Mutating a nanobody against gliding motility lipoprotein GldH

The target was GldH, a gliding motility lipoprotein from a Bacteroidota bacterium. The site was a face of beta strands and adjoining loops, and the binder was a nanobody of 113 residues.

Target sequence: MKNLFLRTILIIVLLMGCNSDNIIHSYYSFPEQNWKRFDNPIIEIDINKPGIFYDMWIELDYDVSKTLDEFLITVIMSTPSGEIRSRNLTLDMATGDGKIRIILRKDFAFSEKGPCTFEIENRSQNIETKGLKRIGIVLEKSK

Starting nanobody: QVQLVESGGGLVQPGRSLRLSCAASGYIPNIVVMAWYRQAPGKQRELVASIFSNGGTYYADSVKGRFTISRDNGKNTVYLQMNSLKPEDTAVYYCNVNRRNYWGQGTQVTVSS

Here is the predicted structure of the unmutated complex.
């Protein structure tokens, strides 16, 4: 593949960080649509106003033409000061239409302004999983 | 296989300065955060400072105003400028990239009269 293609993917990832007031999101794109089990995606979301309540979602886009088994992930959130929260989730692609959207946490308020990071560990038994396009964190203001 | 290599540690008198450097032996894609941790004898490893891809920084309260984290543009190199060093700053300092993904082997900093 060409160096221009890699540059284009990097630029698209950076631009996908632009958010509206009600929704904040950021995505990691799997190189060659392939998640190698020990390559942990890390995603950054910048919190501008602490104390706002969000519903926090995991989104996964995948190739519907592939038969993909469900697998467990661990999502590890780190605050700017290094406080850690984690949660195990199951990604189930068997009945999906190319997108999974699953709740990570409801009604969560960040106590710190600044960049929070989300590490995503693949807990599957497979060394790699092909057909995965991107995985992301989405924050939606809750009422 | 990417290795993080720290340098710049040593023995210094209180009130002096040191500059730690950390460089990767190869390319690291998708750098989100670079950080320095430290571990004093008999204590748990603690986060000292972080620098994020958006330029944001974090400093532990014990070093705020004395330490400055920075990075080279376009390179996978992170620095820690440590001014006004105190005996309490004595520790092994570890370079870190992307939280749990990459760690250095550590460099000793000793602040003693």
């Amino acid at each position: 593949m060409k160096n221009l293609f890699l540059r284009t993917i990097l630029i698209i990832v950076l631009l996908m960080g632009c958010n509206s007031d009600n929704i904040i999101h950021s995505y990691y794109s799997f190189p060659e649509q392939n998640w190698k089990r020990f390559d942990n995606p890390i995603i950054e979301i910048d919190i501008n106003k602490p104390g706002i309540f969000y519903d926090m979602w995991i989104e996964l886009d995948y190739d519907v033409s592939k038969t993909l088994d469900e697998f467990l992930i661990t999502v590890i959130m780190s605050t700017p000061s290094g406080e850690i929260r984690s949660r195990n989730l199951t990604l189930d692609m068997a009945t999906g239409d190319g997108k999974i959207r699953i709740i990570l946490r409801k009604d969560f308020a960040f106590s710190e302004k600044g960049p929070c990071t989300f590490e995503i560990e693949n807990r599957s038994q497979n060394i790699e999983t092909k057909g995965l396009k991107r995985i992301g964190i989405v924050l939606e203001k809750s009422k | 296989q990417v290795q993080l290599v720290e340098s710049g540690g040593g023995l210094v008198q209180p009130g002096r300065s040191l500059r730690l450097s950390c460089a990767a032996s190869g390319y690291i894609p998708n750098i989100v955060v670079m950080a320095w941790y430290r571990q004093a004898p008999g204590k748990q490893r603690e986060l000292v400072a972080s620098i994020f891809s958006n330029g944001g920084t974090y400093y532990a309260d014990s070093v705020k105003g004395r330490f400055t984290i920075s990075r080279d543009n376009g390179k996978n190199t992170v620095y820690l400028q440590m001014n006004s060093l105190k005996p309490e700053d004595t520790a092994v300092y570890y370079c870190n990239v992307n939280r749990r993904n990459y760690w250095g082997q550590g460099t000793q900093v000793t602040v003693s009269s």

The site included the target's acidic Glu44, Asp46, Glu119 and Glu121, along with its nonpolar Ile42, Pro80 and Pro115. Numbering runs sequentially along each chain, without an antibody scheme. All structures were computed, so every effect on binding should be heard as a prediction, not a measurement. Each candidate was made from, and compared with, the current lead, initially the starting nanobody.

1. The first mutation was S53D in CDR2, and the modelled interface deteriorated sharply. Ser53 had hydrogen-bonded to the target's Glu44, whereas the mutant found no reliable pose. Two neighboring carboxylates would probably repel.

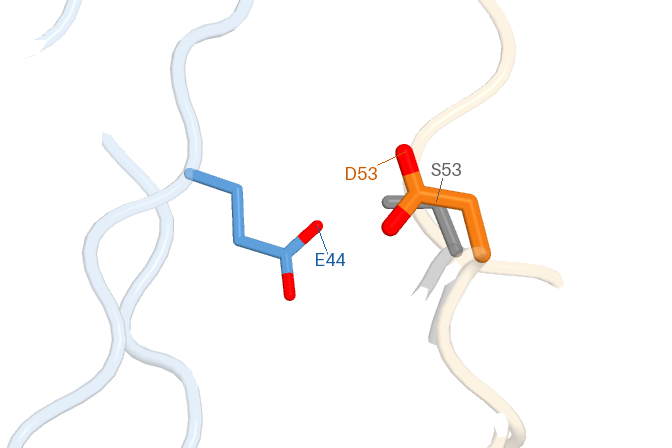
S53D overlaid on the earlier pose near Glu44, with the old side chain gray, the new one orange and target residues blue. Only one of the repeated predictions is pictured each time, with dashes for its possible hydrogen bonds; the text counts only contacts that most of the models share.

2. With N30Q, V32L and R100Q together, the nanobody was far less likely to bind, by the model. Asn30 had rested on target Tyr28, Val32 on Ile42 and Glu44, and Arg100 had formed salt bridges to Glu119 and Glu121. No credible complex emerged. Losing that charge was a plausible cause, but no mutation was isolated.

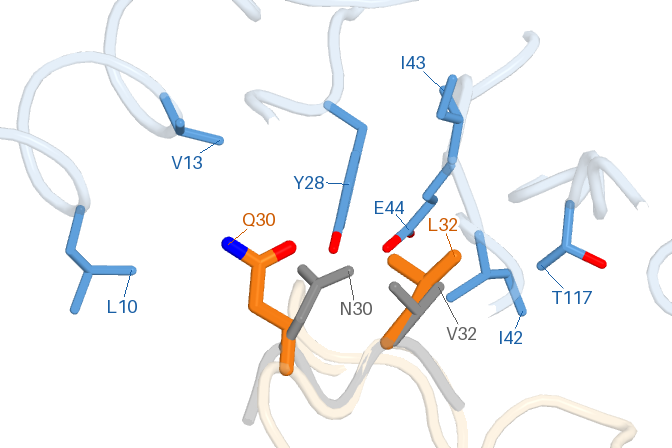
V32L and N30Q overlaid on the earlier pose, near target Tyr28, Ile42 and Glu44.

3. N101I, in CDR3, left the score essentially level. Asparagine had grazed the target's Asn40 and Glu119. Isoleucine packed against Glu119, but binder Phe52 lost contact with Thr117, perhaps cancelling any gain. The starting design stayed.

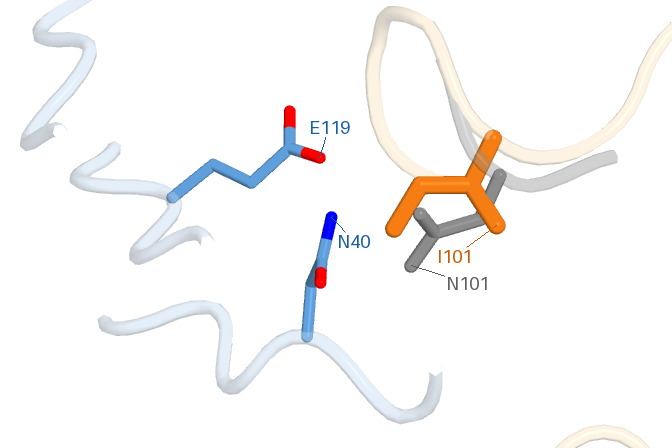
N101I beside target Asn40 and Glu119.

4. F52N, in CDR2, was far inferior by the score. The phenylalanine ring had lain against target Pro115 and Thr117, and the mutant could not be placed with confidence. A small polar amide presumably made a poor cover for that surface.

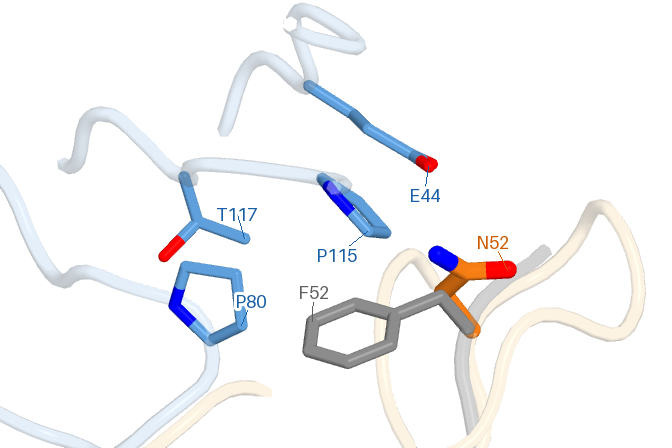
F52N overlaid on the earlier pose, near target Pro115 and Thr117.

5. With N54I, also in CDR2, the modelled interaction got stronger. A hydrogen bond to the target's Asp46 gave way to packing against Glu44, Asp46 and Pro115, while binder Phe52 exchanged Thr117 for Pro80. The broader contact apparently outweighed the lost bond, and this became the current lead.

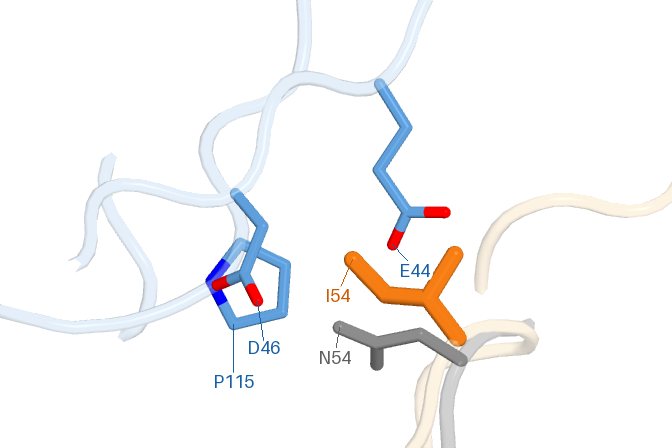
N54I with target Glu44, Asp46 and Pro115.

6. V33I, in CDR1, made no appreciable difference to the prediction. Valine had skimmed target Ile42 and Thr117, and isoleucine skimmed only Ile42. The extra carbon found little to do, and was not kept.

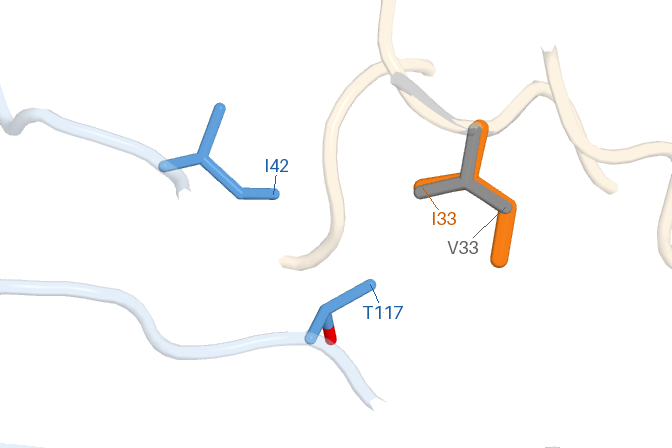
V33I near target Ile42 and Thr117.

7. Next door came V32N, and the modelled interaction got much weaker. Val32 had nestled against the target's Ile42 and Glu44; with asparagine, the pose was uncertain. Since the two side chains are similar in size, the polarity was probably the trouble.

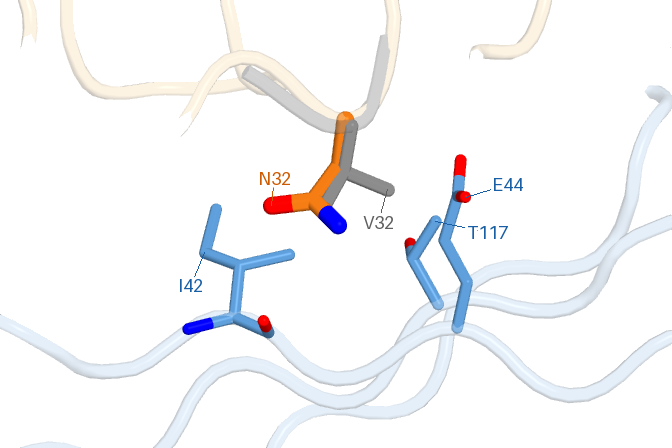
V32N near target Ile42, Glu44 and Thr117.

8. Combining F52W, Y58K and N101L gave a candidate far inferior by the score. Phe52 had covered target Pro80 and Pro115, Tyr58 had covered Pro80 and Ser81, and Asn101, in the current lead, had hydrogen-bonded to the Asn40 backbone. No dependable pose remained, and the blame could not be divided.

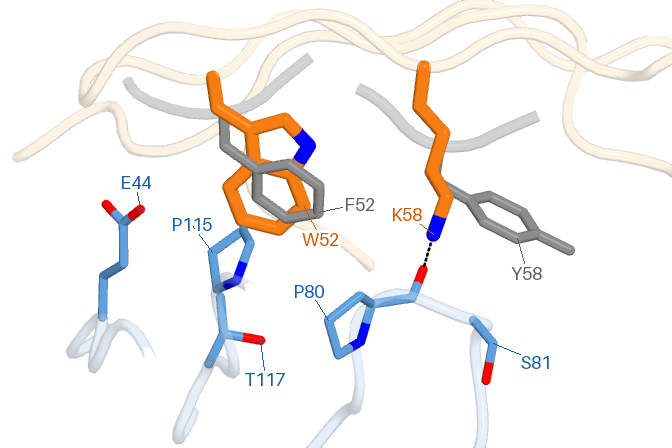
F52W and Y58K near target Pro80, Ser81 and Pro115.

9. F52H made binding much less likely, by the model, and yielded no trustworthy complex. Histidine kept a ring, but a smaller, more polar one, suggesting that the target's Pro80 and Pro115 needed hydrophobic surface more than aromaticity.

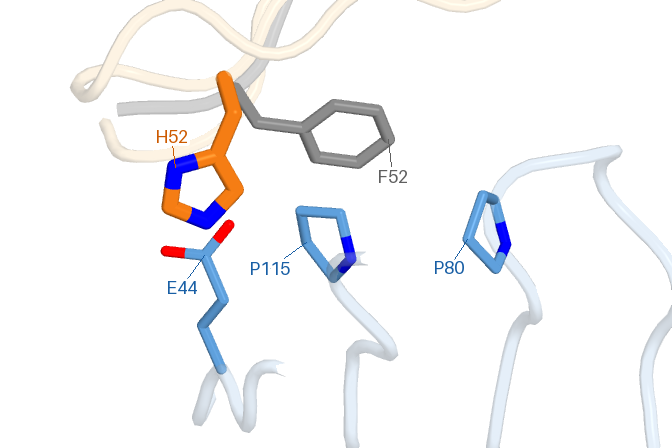
F52H overlaid on the earlier pose, near target Pro80 and Pro115.

10. Under N98M, in CDR3, the modelled interface deteriorated badly. Asn98 had packed against target Ile42, and the mutant had no convincing placement. Methionine would seem a natural partner for isoleucine, so the contacts did not explain this; its length may have been a problem.

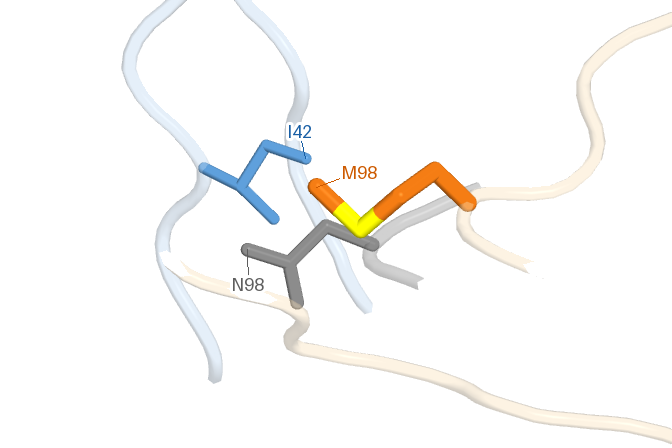
N98M beside target Ile42.

11. Then came F52R, which was far inferior by the score and left the pose unresolved. Although the target had acidic residues nearby, Phe52 had sat on its Pro80 and Pro115, where a charged group was probably a poor substitute.

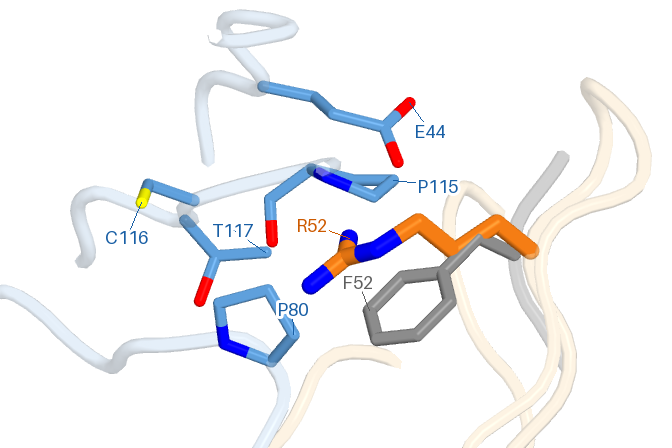
F52R overlaid on the earlier pose, near target Glu44, Pro80 and Pro115.

12. R99D reversed a CDR3 charge, and the modelled interaction weakened greatly. Arg99 had packed against target Ile42, Ser78 and Glu119, and hydrogen-bonded to Thr117 and the Thr79 backbone. Aspartate kept only the Ile42 and Thr117 contacts and brought negative charge near Glu119, which also lost a hydrogen bond to binder Arg100's backbone. Short reach and repulsion probably both hurt.

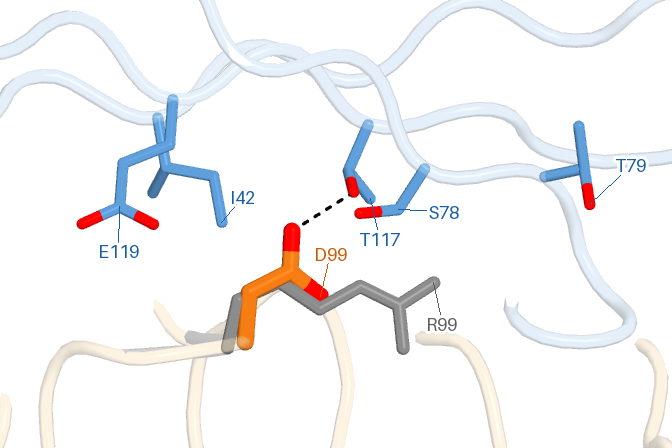
R99D among target Ile42, Ser78, Thr79, Thr117 and Glu119.

13. The trio S53Y, G55I and N101T was much less likely to bind, by the model. Tyr53 gave up serine's hydrogen bond to target Glu44, and Thr101 gave up the one to Asn40. Where glycine had only brushed Pro115, Ile55 packed on Glu44, Ile45, Asp46 and Pro115 and made a backbone hydrogen bond to Glu44. However, binder Phe52 left Pro80, and Ile54 left Asp46 and Pro115. The new contacts seemed to displace old ones, though no single mutation could be blamed.

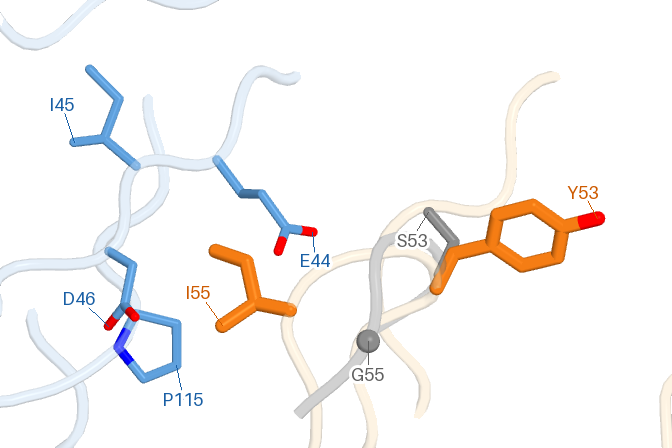
G55I and S53Y near target Glu44, Asp46 and Pro115, with the old binder laid onto the new pose.

14. G55F alone, in CDR2, was inferior by the score. The ring packed against the target's Glu44, Asp46 and Pro115, but binder Ile54 lost Glu44 and Asp46, and Phe52 moved from Pro80 to Glu44 and Thr117. Bulk here apparently competed with its neighbors for the same surface.

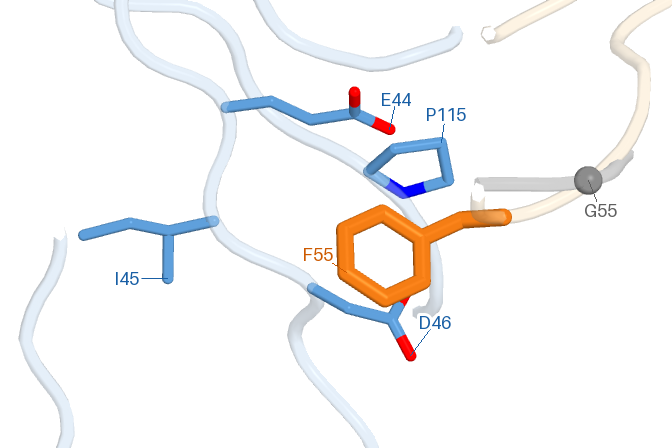
G55F with target Glu44, Asp46 and Pro115.

15. With N101S, the modelled interface improved. Asparagine's hydrogen bond to the target's Asn40 backbone disappeared, and serine made only glancing contact with Glu119, so the contacts did not account for the gain. This became the current lead, carrying N54I and N101S.

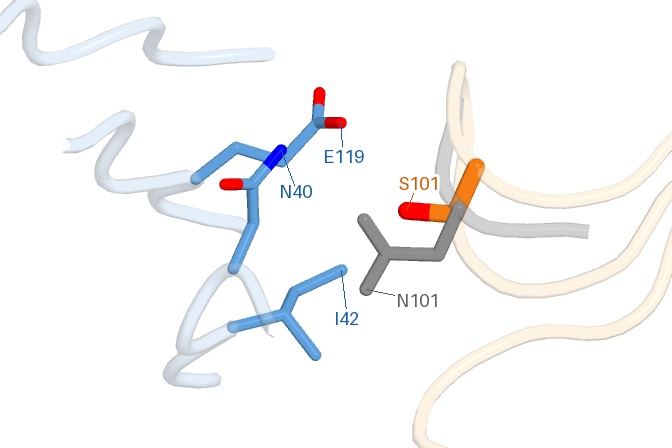
N101S near target Asn40, Ile42 and Glu119.

16. V33I, F52L and I54R together made the nanobody more likely to bind, by the model. Ile33 packed on target Thr117, which valine had only brushed. Leu52 kept Pro115 and exchanged Pro80 for Glu44 and Asp46. Arg54 gave up isoleucine's contacts with Asp46 and Pro115, but formed a salt bridge and a backbone hydrogen bond with Glu44. Binder Ser53 added a backbone bond to Glu44, and Tyr58 and Arg99 reached Pro115. Against that, Arg99 lost packing on Glu119, and Arg100 lost Ile76 and its backbone bond to Glu119. Charge pairing plausibly helped, but the credit belonged to the set, which was carried into the new current lead.

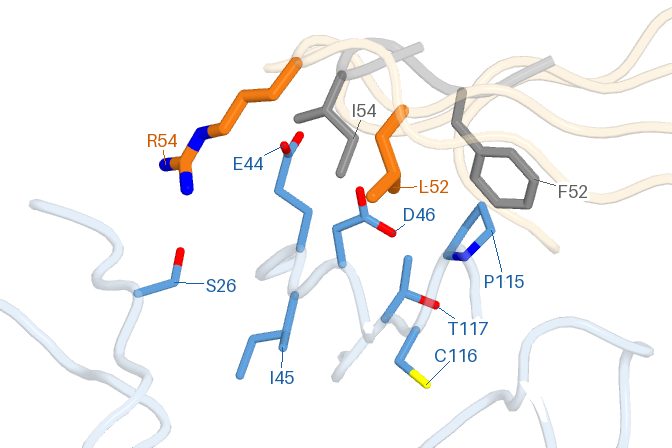
F52L and I54R with target Glu44, Asp46 and Pro115.

17. Y58E, in CDR2, made the modelled interaction far weaker, with no reliable pose. Tyr58 had spread across the target's Pro80, Ser81 and Pro115. Glutamate removed that broad ring and offered negative charge to an already acidic site, and either could have mattered.

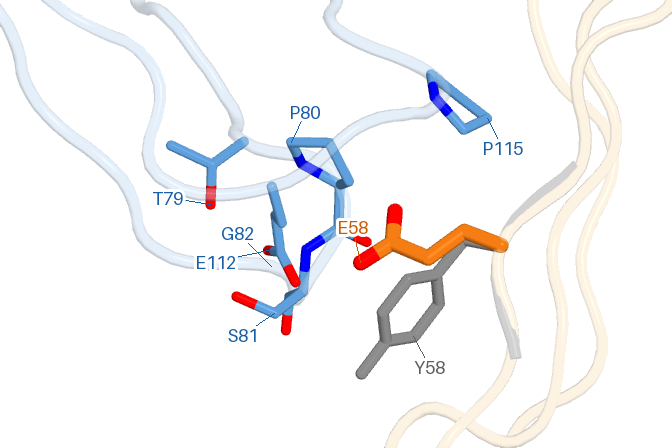
Y58E overlaid on the earlier pose, near target Pro80, Ser81 and Pro115.

18. With R99Y, the modelled interface deteriorated severely. Arg99 had hydrogen-bonded to target Thr117 and the backbones of Ser78, Thr79 and Pro115. Tyrosine packed on Ser78, Pro80 and Thr117 but kept only the bond to Pro115, and binder Ser53 lost its bonds to Glu44. New packing elsewhere, including binder Pro29 on Asp39, did not compensate. As with aspartate, arginine's hydrogen-bond donors were probably missed.

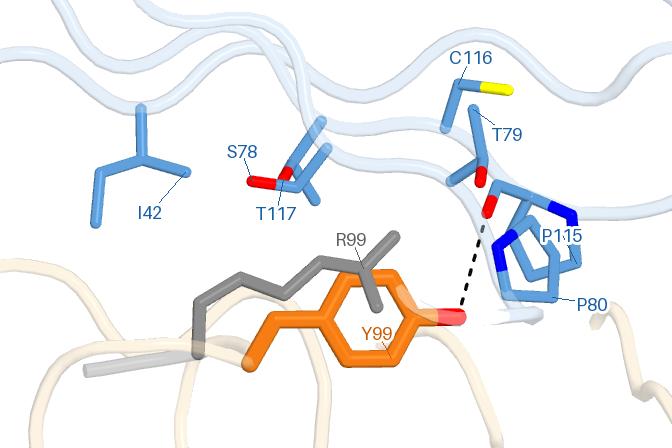
R99Y among target Ser78, Thr79, Pro80, Pro115 and Thr117.

The best design overall was candidate 16, which differed from the start by V33I, F52L, N54R and N101S. It was far superior to the start by the score, and its interface was predicted with confidence.

Final nanobody: QVQLVESGGGLVQPGRSLRLSCAASGYIPNIVIMAWYRQAPGKQRELVASILSRGGTYYADSVKGRFTISRDNGKNTVYLQMNSLKPEDTAVYYCNVNRRSYWGQGTQVTVSS

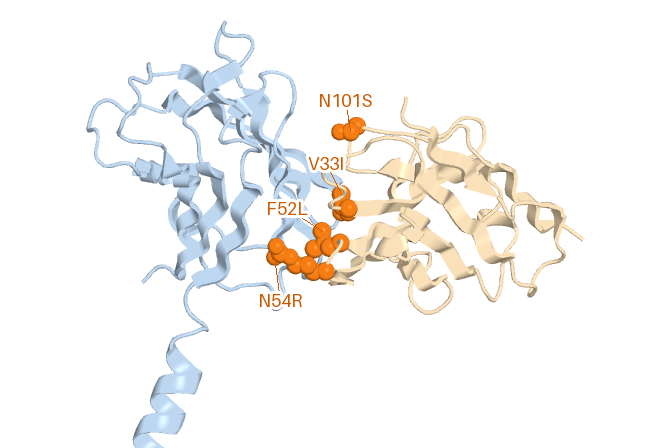
The final complex, with the target pale blue, the binder pale orange and side chains that differ from the start as orange spheres.

So what did this target want? In CDR3, the predictions favored Arg99, long and rich in donors, facing the target's Ser78, Thr79, Pro115 and Thr117. Beside it, Arg100 paired with Glu119 and Glu121, though it was never mutated alone. In CDR2, they favored Ser53 bonding to target Glu44, phenylalanine or leucine at 52 over Pro115, and Tyr58 across Pro80 and Ser81. Binder position 54 did well with isoleucine for packing or, alongside Ile33 and Leu52, arginine for a salt bridge to Glu44. Compact Val32 and Asn98 suited the target's Ile42, and serine was preferred at binder position 101 for unclear reasons.

The predictions argued against acidic side chains at binder positions 53, 58 and 99, polar ones at 32 and 52, methionine at 98, and bulk at 55. Added packing repeatedly failed to pay when it disturbed the contacts of other residues.